Target, a helix-turn-helix domain-containing protein from Actinomycetes: MVHRVQVRAIDNDERNRLLRIVRRSSGSVVTWRRAQMVLLSAQGMGVPEIAKVTFTSPDRVRDVLHDFNADGFDSLKPKYQAGGHRSSACLSGSRSRRSR

Starting nanobody (VHH), numbered sequentially along the chain: QVQLVETGGGLVQAGGSLRLSCVASGGGFRLVATGWFRQAPGKERDFVAGILDLLGLTYYQDSVKGRFTISRDNAKNTVYLQMNSLKPEDTAVYYCKAYYRRLSSGGTLGEVWGRGTLVTVSS

The two are predicted to dock like this:
Amino acid sequence: MVHRVQVRAIDNDERNRLLRIVRRSSGSVVTWRRAQMVLLSAQGMGVPEIAKVTFTSPDRVRDVLHDFNADGFDSLKPKYQAGGHRSSACLSGSRSRRSR
Amino acid sequence: QVQLVETGGGLVQAGGSLRLSCVASGGGFRLVATGWFRQAPGKERDFVAGILDLLGLTYYQDSVKGRFTISRDNAKNTVYLQMNSLKPEDTAVYYCKAYYRRLSSGGTLGEVWGRGTLVTVSS
């Protein structure tokens, strides 16, 4: 299925770094959720299943995987609007953005 | 087939606590993820909290973070939602949803909703 979004191949160092992020008791909820999605994709789970088990939308999952493939670990951090309400950094499971 | 039953709803004063339970039954399955959702009158069903069994991780809607705790008891196939510091805006029907894999069907992801339990928080 060549049209499916998946995380690129990641090595063991990247996998271990993702595991550290998801195990932290503190830090950004946005970073934590994004790392979960990337790690699930690296384990072979497709976007529809990731969206279901993380209780979010497929569009959000695709955005996270695309951004990680392009920008690596920097993509996991909240963007510049993190100080505002539009950041979606607190992933409530709803998407108010339309950028599809 | 896999069934979910929620219990623990009721009427409680603002500032009070309730513990909801979601019991999964039906034999021959493994839970993958379980979540709590709620639907207030006139609103859509909204996510509240989830637990991902594969990674042992939990996450919460911002409005409940610090007040609600999701947990599980794998021996009982039960997921709990401990709701503390309840507010009138938490009034809703609370639904449990689970994603699971049948041991016999080799990885097809199943999904099931519970029937819901009413939580009313009075001022």

Every structure here is computed, and every binding outcome is inferred from those structures rather than measured.

## Variant 1

The starting nanobody, our first template, receives p.Ala33Trp/p.Gly35Ile/p.Leu54Tyr. In CDR1, Ala33 rests against target Val53 and Phe55, and Gly35 grazes the same Phe55. Leu54 in CDR2 just reaches target Met45.

Predicted binding is reduced, and the template stays. The variant has no reliable modelled position on the target, so its contacts are unknown. Enlarging two very small residues may crowd target Phe55.

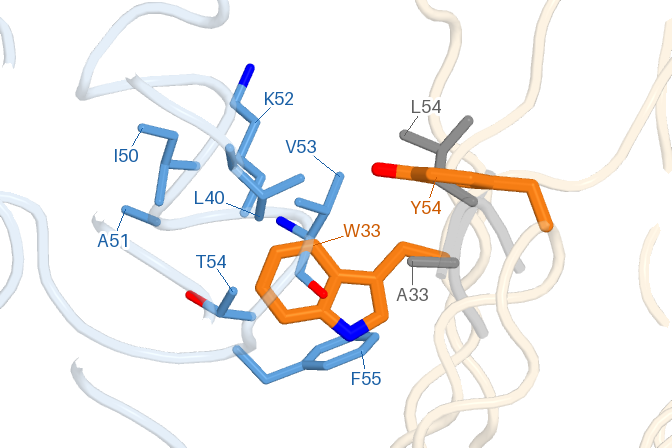
The variant is laid onto the earlier pose to show p.Ala33Trp/p.Leu54Tyr near target Leu40, Val53 and Phe55, with old side chains gray, new ones orange and target residues blue. Throughout, dashed lines are the polar contacts of just the one model drawn; the discussion ignores those that don't recur across predictions.

## Variant 2

Next comes p.Leu52Val/p.Thr58Leu/p.Leu109Asn. In CDR2, Leu52 contacts target Leu40 and Val53, while Thr58 brushes target Trp32. Leu109 in CDR3 lies against target Glu49.

The combination is expected to hurt and is dropped. No dependable complex emerges. A shorter side chain at 52 and a polar one at 109 could each give up nonpolar contact.

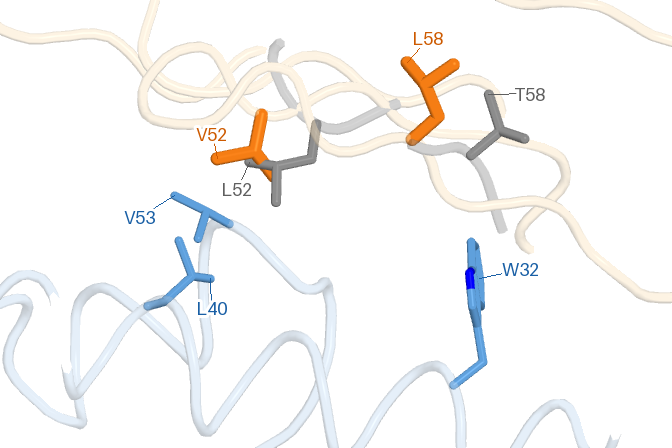
Edits p.Leu52Val/p.Thr58Leu with target Trp32, Leu40 and Val53.

## Variant 3

Both edits in p.Leu57Phe/p.Thr58Leu fall in CDR2. Leu57 sits against target Val22, Trp32 and Gln36, and Thr58 skims that Trp32.

The pair is predicted to be tolerated, but without a gain it is not kept. Phe57 meets the same partners as the leucine, and Leu58 remains peripheral, so the extra bulk apparently adds little. This also makes Leu58 a less likely culprit in variant 2.

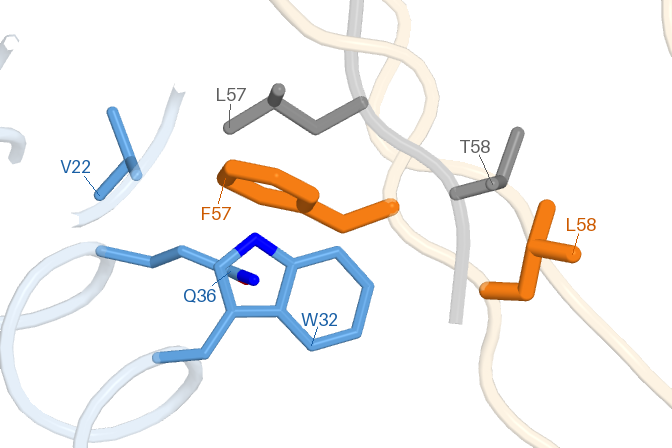
Edits p.Leu57Phe/p.Thr58Leu with target Val22, Trp32 and Gln36.

## Variant 4

Consider p.Leu52Asn/p.Leu54Phe/p.Arg102Leu. Leu52 leans on target Leu40 and Val53, Leu54 hardly reaches target Met45, and Arg102 in CDR3 has no lasting partner.

This is a predicted gain, and all three edits enter the template. Asn52 hydrogen-bonds to the backbone of target Val53, while Phe54 covers target Leu40, Met45 and Val53. Binder Leu55 now reaches target Leu19, and Leu102 stays out of contact. The ring plausibly takes over the hydrophobic role of Leu52 while the amide anchors the loop, although the contributions cannot be separated.

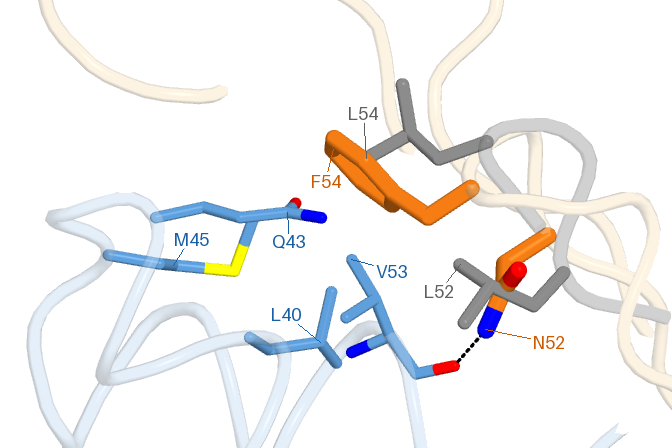
Edits p.Leu52Asn/p.Leu54Phe with target Leu40, Gln43, Met45 and Val53.

## Variant 5

The edits are p.Gly50Leu/p.Leu57Pro/p.Tyr99Asp. Gly50 in CDR2 lightly touches target Phe55, Leu57 meets target Val22 and Gln36, and Tyr99 in CDR3 lies against target Lys52.

A large predicted loss follows, so the template stands. The binder cannot be placed with confidence. Leucine may overfill the space beside target Phe55, proline restricts the loop's backbone, and aspartate lacks a broad surface for the lysine's carbon chain.

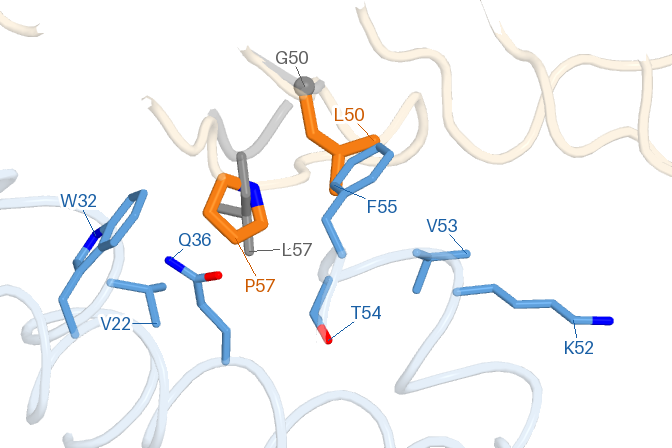
Edits p.Gly50Leu/p.Leu57Pro, laid onto the earlier pose, with target Val22, Trp32, Gln36 and Phe55.

## Variant 6

In p.Gly50Ser/p.Arg101Phe/p.Leu109Val, Gly50 is again the residue bordering target Phe55. In CDR3, Arg101 forms a salt bridge with target Glu49, and Leu109 contacts both that Glu49 and target Lys52.

The set is predicted to be severely damaging and is discarded. Its binding geometry is unresolved. Phenylalanine cannot replace the salt bridge, and even serine may be too large at 50.

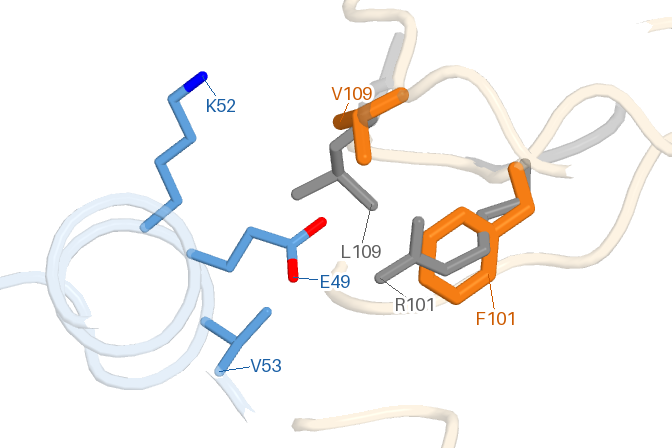
Edits p.Arg101Phe/p.Leu109Val, laid onto the earlier pose, with target Glu49, Lys52 and Val53.

## Variant 7

Now take p.Thr34Val/p.Leu57Met/p.Tyr99Glu. Thr34 in CDR1 has marginal contact with target Phe55. Leu57 adjoins target Val22 and Gln36, and Tyr99 supports target Lys52.

Predicted binding falls, and nothing is carried forward. No trustworthy arrangement is found. Glutamate might seem a natural partner for lysine, but the charge may not compensate for losing the tyrosine ring.

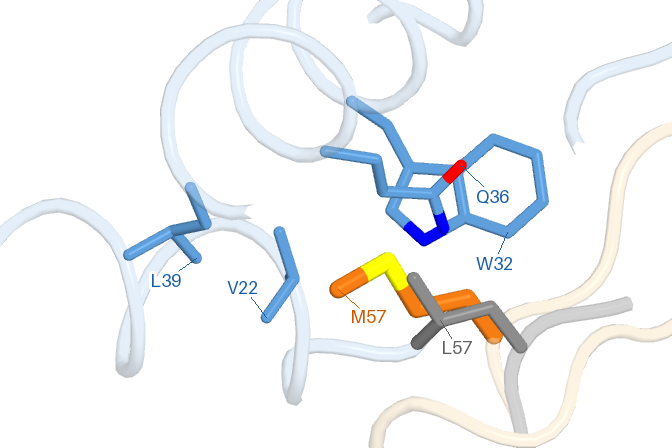
Edit p.Leu57Met with target Val22, Trp32, Gln36 and Leu39.

## Variant 8

CDR3 alone changes in p.Tyr99Arg/p.Arg101Lys/p.Glu111Val. Tyr99 contacts target Lys52, Glu111 forms a salt bridge with that lysine, and Arg101 pairs with target Glu49.

These edits are expected to hurt badly and are left behind. The modelled placement is uncertain, but the chemistry suggests a cause: target Lys52 loses its acidic partner and would acquire a positive neighbour.

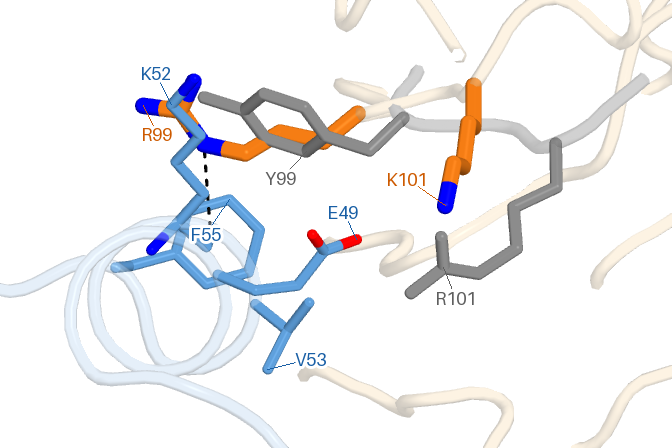
Edits p.Tyr99Arg/p.Arg101Lys with target Glu49, Lys52, Val53 and Phe55.

## Variant 9

This variant carries p.Leu55Ile/p.Tyr59His/p.Leu109Ser. In CDR2, Leu55 touches target Leu19, while Tyr59 spans target Arg33, Gln36, Thr54 and Phe55 and hydrogen-bonds to the glutamine. Leu109 lies across target Glu49 and Lys52.

The result is a predicted loss, leaving the template as it is. With no convincing complex to inspect, we can only suppose that the smaller histidine and serine cover too little of the target.

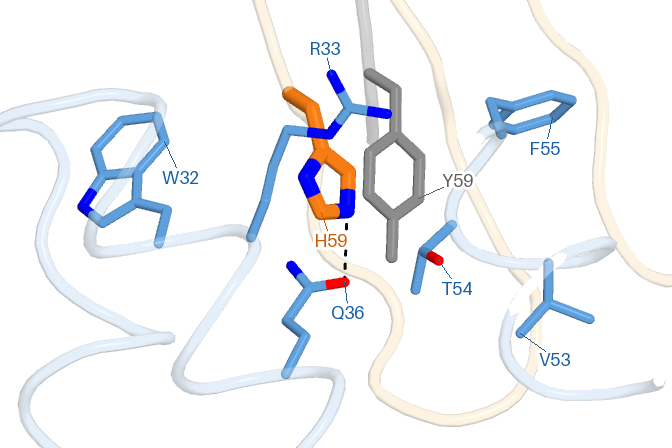
Edit p.Tyr59His with target Arg33, Gln36, Thr54 and Phe55.

## Variant 10

The pair p.Leu57Gly/p.Tyr59Arg alters two CDR2 contacts. Leu57 rests on target Val22 and Gln36. Tyr59 hydrogen-bonds to that Gln36 and also touches target Arg33, Thr54 and Phe55.

Predicted binding is improved, and this becomes the template. Arg59 lies along target Arg33 and Phe55 and hydrogen-bonds to the latter's backbone, despite the like charge of Arg33 nearby. Gly57 only grazes target Trp32 and Gln36.

Elsewhere, binder Asn52 gains a hydrogen bond to target Gln36, binder Val32 meets target Val53, and binder Ala33 meets target Phe55. Binder Leu55 loses target Leu19. Removing bulk may let the loops settle differently, with new hydrogen bonds outweighing the repulsion.

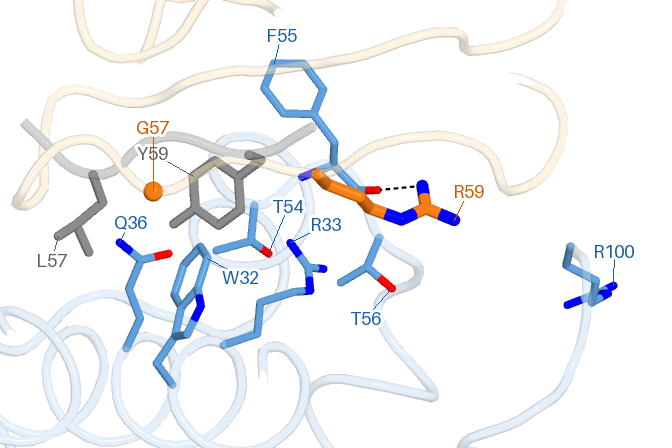
Edits p.Leu57Gly/p.Tyr59Arg with target Trp32, Arg33, Gln36, Thr54 and Phe55.

## Variant 11

With p.Ala33Trp/p.Gly57Glu, two small residues grow. Ala33 sits against target Val53 and Phe55, and Gly57 brushes target Trp32 and Gln36.

Predicted binding is sharply reduced, so neither edit stays. As in variant 1, which also has Trp33, no reliable pose results. Crowding at 33 is a reasonable suspicion, though tryptophan is never tested alone.

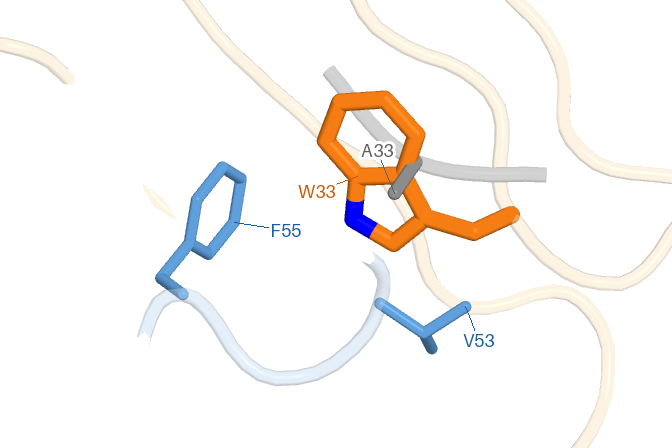
Edit p.Ala33Trp with target Val53 and Phe55.

## Variant 12

Here the edits are p.Gly50Met/p.Asn52Lys/p.Tyr99Phe. Gly50 borders target Phe55, Asn52 hydrogen-bonds to target Gln36 and the Val53 backbone, and Tyr99 contacts target Lys52 and Phe55.

The trio is predicted to be strongly damaging and is set aside. How it would sit is unclear. Lysine cannot both donate and accept hydrogen bonds as an amide does, and methionine may crowd position 50. The conservative edit at 99 cannot be judged in such company.

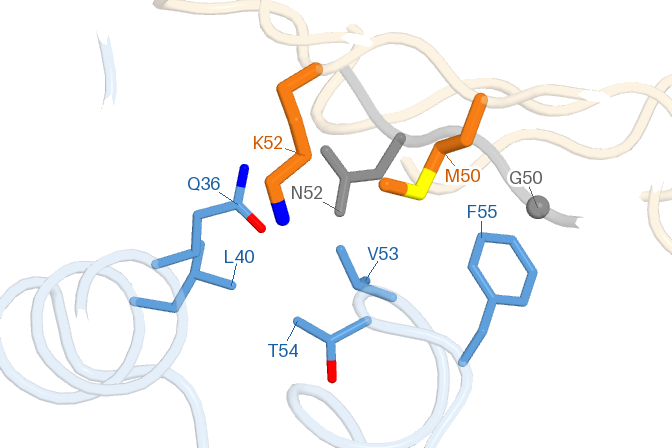
Edits p.Gly50Met/p.Asn52Lys with target Gln36, Leu40, Val53 and Phe55.

## Variant 13

We turn to p.Gly35Ala/p.Thr58Gln/p.Tyr99Asn. Gly35 skims target Phe55, Thr58 skims target Trp32 and Arg33, and Tyr99 presses against target Lys52 and Phe55.

Again the template is retained, after a large predicted loss. No credible docking emerges. Removing the ring at 99 sacrifices the most obvious contact, and a methyl group at 35 may also intrude on target Phe55.

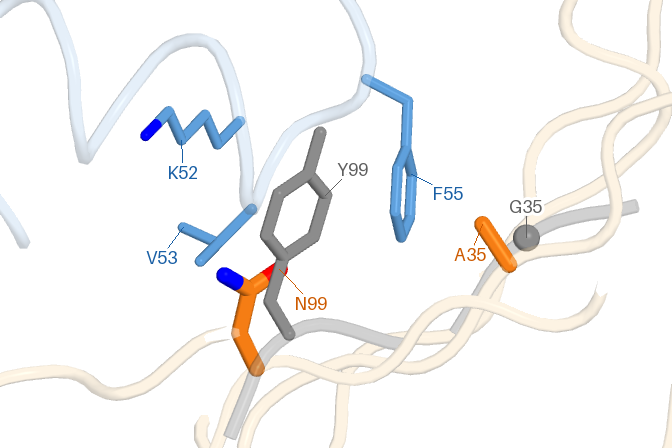
Edits p.Gly35Ala/p.Tyr99Asn with target Lys52, Val53 and Phe55.

## Variant 14

Of the positions in p.Leu55Phe/p.Gly56Asp/p.Gly110Asn, only Leu55 has steady partners, target Val22 and Arg23. Gly56 is in CDR2 and Gly110 in CDR3.

The set is predicted to be advantageous, and all three edits join the template. Binder Phe55 keeps both partners and adds target Leu19, while binder Phe54 trades contact with target Val53 for Gln36. The larger ring probably covers this helical patch more fully. Asp56 and Asn110 make no persistent contact, though replacing glycines could influence loop shape.

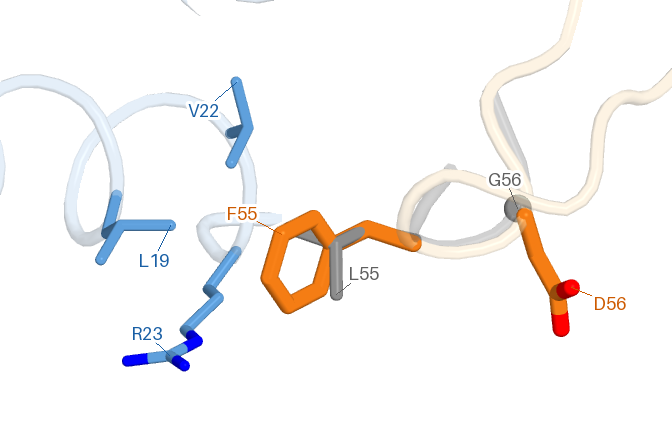
Edits p.Leu55Phe/p.Gly56Asp with target Leu19, Val22 and Arg23.

## Variant 15

Next is p.Thr34Ile/p.Phe54Tyr/p.Tyr99Lys. Thr34 just reaches target Phe55. Phe54 lies against target Gln36, Leu39 and Leu40, with a backbone hydrogen bond to the glutamine. Tyr99 contacts target Lys52 and Phe55.

Predicted binding drops steeply, and the edits are rejected. The complex is too uncertain to read. Lys99 would face a like charge, and the hydroxyl of Tyr54 may suit its leucine-lined surroundings poorly.

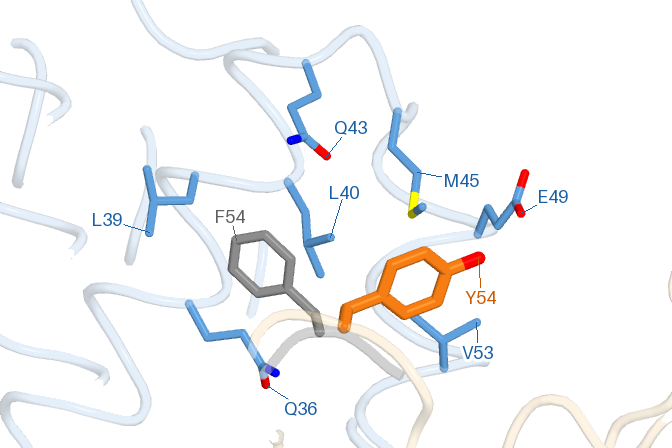
Edit p.Phe54Tyr with target Gln36, Leu39, Leu40 and Met45.

## Variant 16

CDR2 receives p.Asn52Ile/p.Phe54Trp/p.Gly57Asp. Asn52 hydrogen-bonds to target Gln36 and the Val53 backbone. Phe54 engages target Gln36, Leu39 and Leu40, and Gly57 lightly touches target Trp32 and Gln36.

The change is expected to hurt, so the template holds. Asp57 does form a salt bridge with target Arg33 and a hydrogen bond to target Gln36, and the backbone of binder Thr58 bonds to that Arg33. However, Ile52 makes only packing contacts, with target Thr54 and Phe55, and Trp54 retains only target Leu40.

Binder Phe55 shifts from target Leu19 and Arg23 to Gln36 and Leu40, and binder Arg59 loses its bond to the target backbone. The new polar contacts apparently cannot pay for this rearrangement.

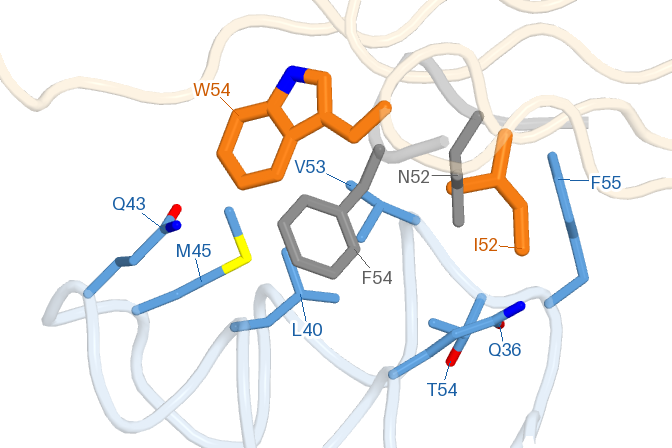
Edits p.Asn52Ile/p.Phe54Trp with target Gln36, Leu40, Val53, Thr54 and Phe55.

## Variant 17

The edits p.Thr34Ser/p.Phe54Leu/p.Arg101Lys touch all three CDRs. Thr34 grazes target Phe55, Phe54 covers target Gln36, Leu39 and Leu40, and Arg101 pairs with target Glu49.

They are predicted to be damaging and are not adopted. Ser34 keeps the light contact and Lys101 keeps the salt bridge, but Leu54 holds only target Leu40, without the backbone hydrogen bond. Binder Phe55 moves onto target Gln36, Leu39 and Leu40, leaving Leu19 and Arg23. The likeliest explanation is that one ring now fills in for the other at the expense of its own patch.

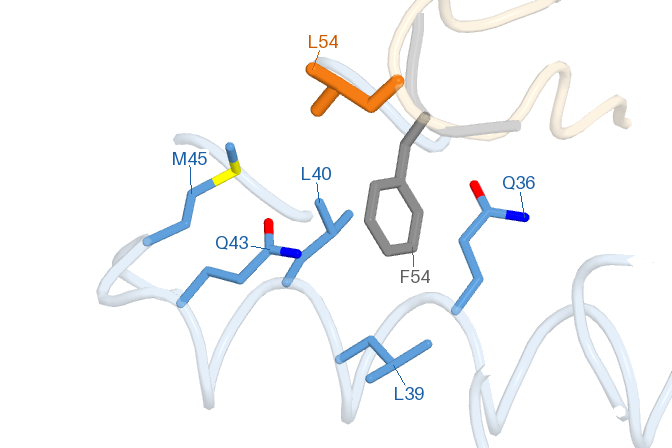
Edit p.Phe54Leu with target Gln36, Leu39 and Leu40.

## Variant 18

In p.Asn52Leu/p.Phe54Ile/p.Phe55Leu, three CDR2 residues become aliphatic. Asn52 bonds to target Gln36 and the Val53 backbone, Phe54 covers target Gln36, Leu39 and Leu40, and binder Phe55 covers target Leu19, Val22 and Arg23.

The predicted loss is large, and the template is unchanged. Leu52 contacts target Leu40 and Val53 without hydrogen bonds, Ile54 scarcely reaches that Leu40, and Leu55 moves to target Gln36 and Leu40. Binder Leu109 picks up target Val53. Hydrophobicity alone seems a poor substitute for the amide and the reach of two rings.

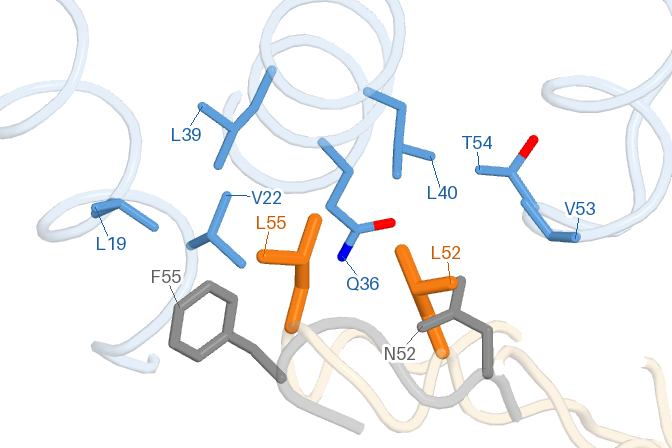
Edits p.Asn52Leu/p.Phe55Leu with target Leu19, Val22, Gln36, Leu40 and Val53.

## The final design

Variant 14 is the best overall, with a confidently modelled interface and predicted binding far better than the start. It carries p.Leu52Asn/p.Leu54Phe/p.Leu55Phe/p.Gly56Asp/p.Leu57Gly/p.Tyr59Arg/p.Arg102Leu/p.Gly110Asn.

Final sequence: QVQLVETGGGLVQAGGSLRLSCVASGGGFRLVATGWFRQAPGKERDFVAGINDFFDGTRYQDSVKGRFTISRDNAKNTVYLQMNSLKPEDTAVYYCKAYYRLLSSGGTLNEVWGRGTLVTVSS

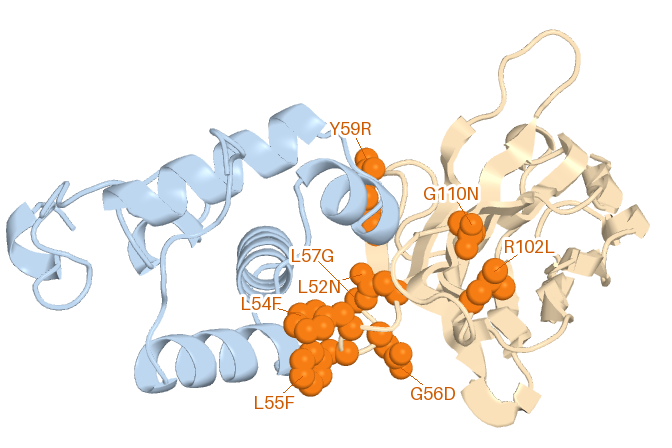
The whole final complex, with the target pale blue, the binder pale orange and side chains that differ from the start as orange spheres.

In CDR2, the predictions favor phenylalanine at binder 54 for target Gln36, Leu39 and Leu40, and at binder 55 for target Leu19, Val22 and Arg23. They favor a small amide at 52 that bonds to target Gln36 and the Val53 backbone. They also favor glycine at 57 together with arginine at 59, which reaches the backbone of target Phe55.

That loop phenylalanine and nearby target Val53 are met by binder Val32, Ala33 and framework Phe47. Positions 33, 35 and 50 appear best kept small. In CDR3, the favored arrangement keeps Tyr99 against target Lys52 and Phe55, Leu109 across target Glu49 and Lys52, and complementary charges: Arg101 for Glu49 and Glu111 for Lys52.

The predictions argue against crowding target Phe55, putting a charged or small polar residue at binder 99, shortening Leu109, or giving up the amide and rings of CDR2. Because every variant combines edits, these preferences are better supported as patterns than as effects of single residues.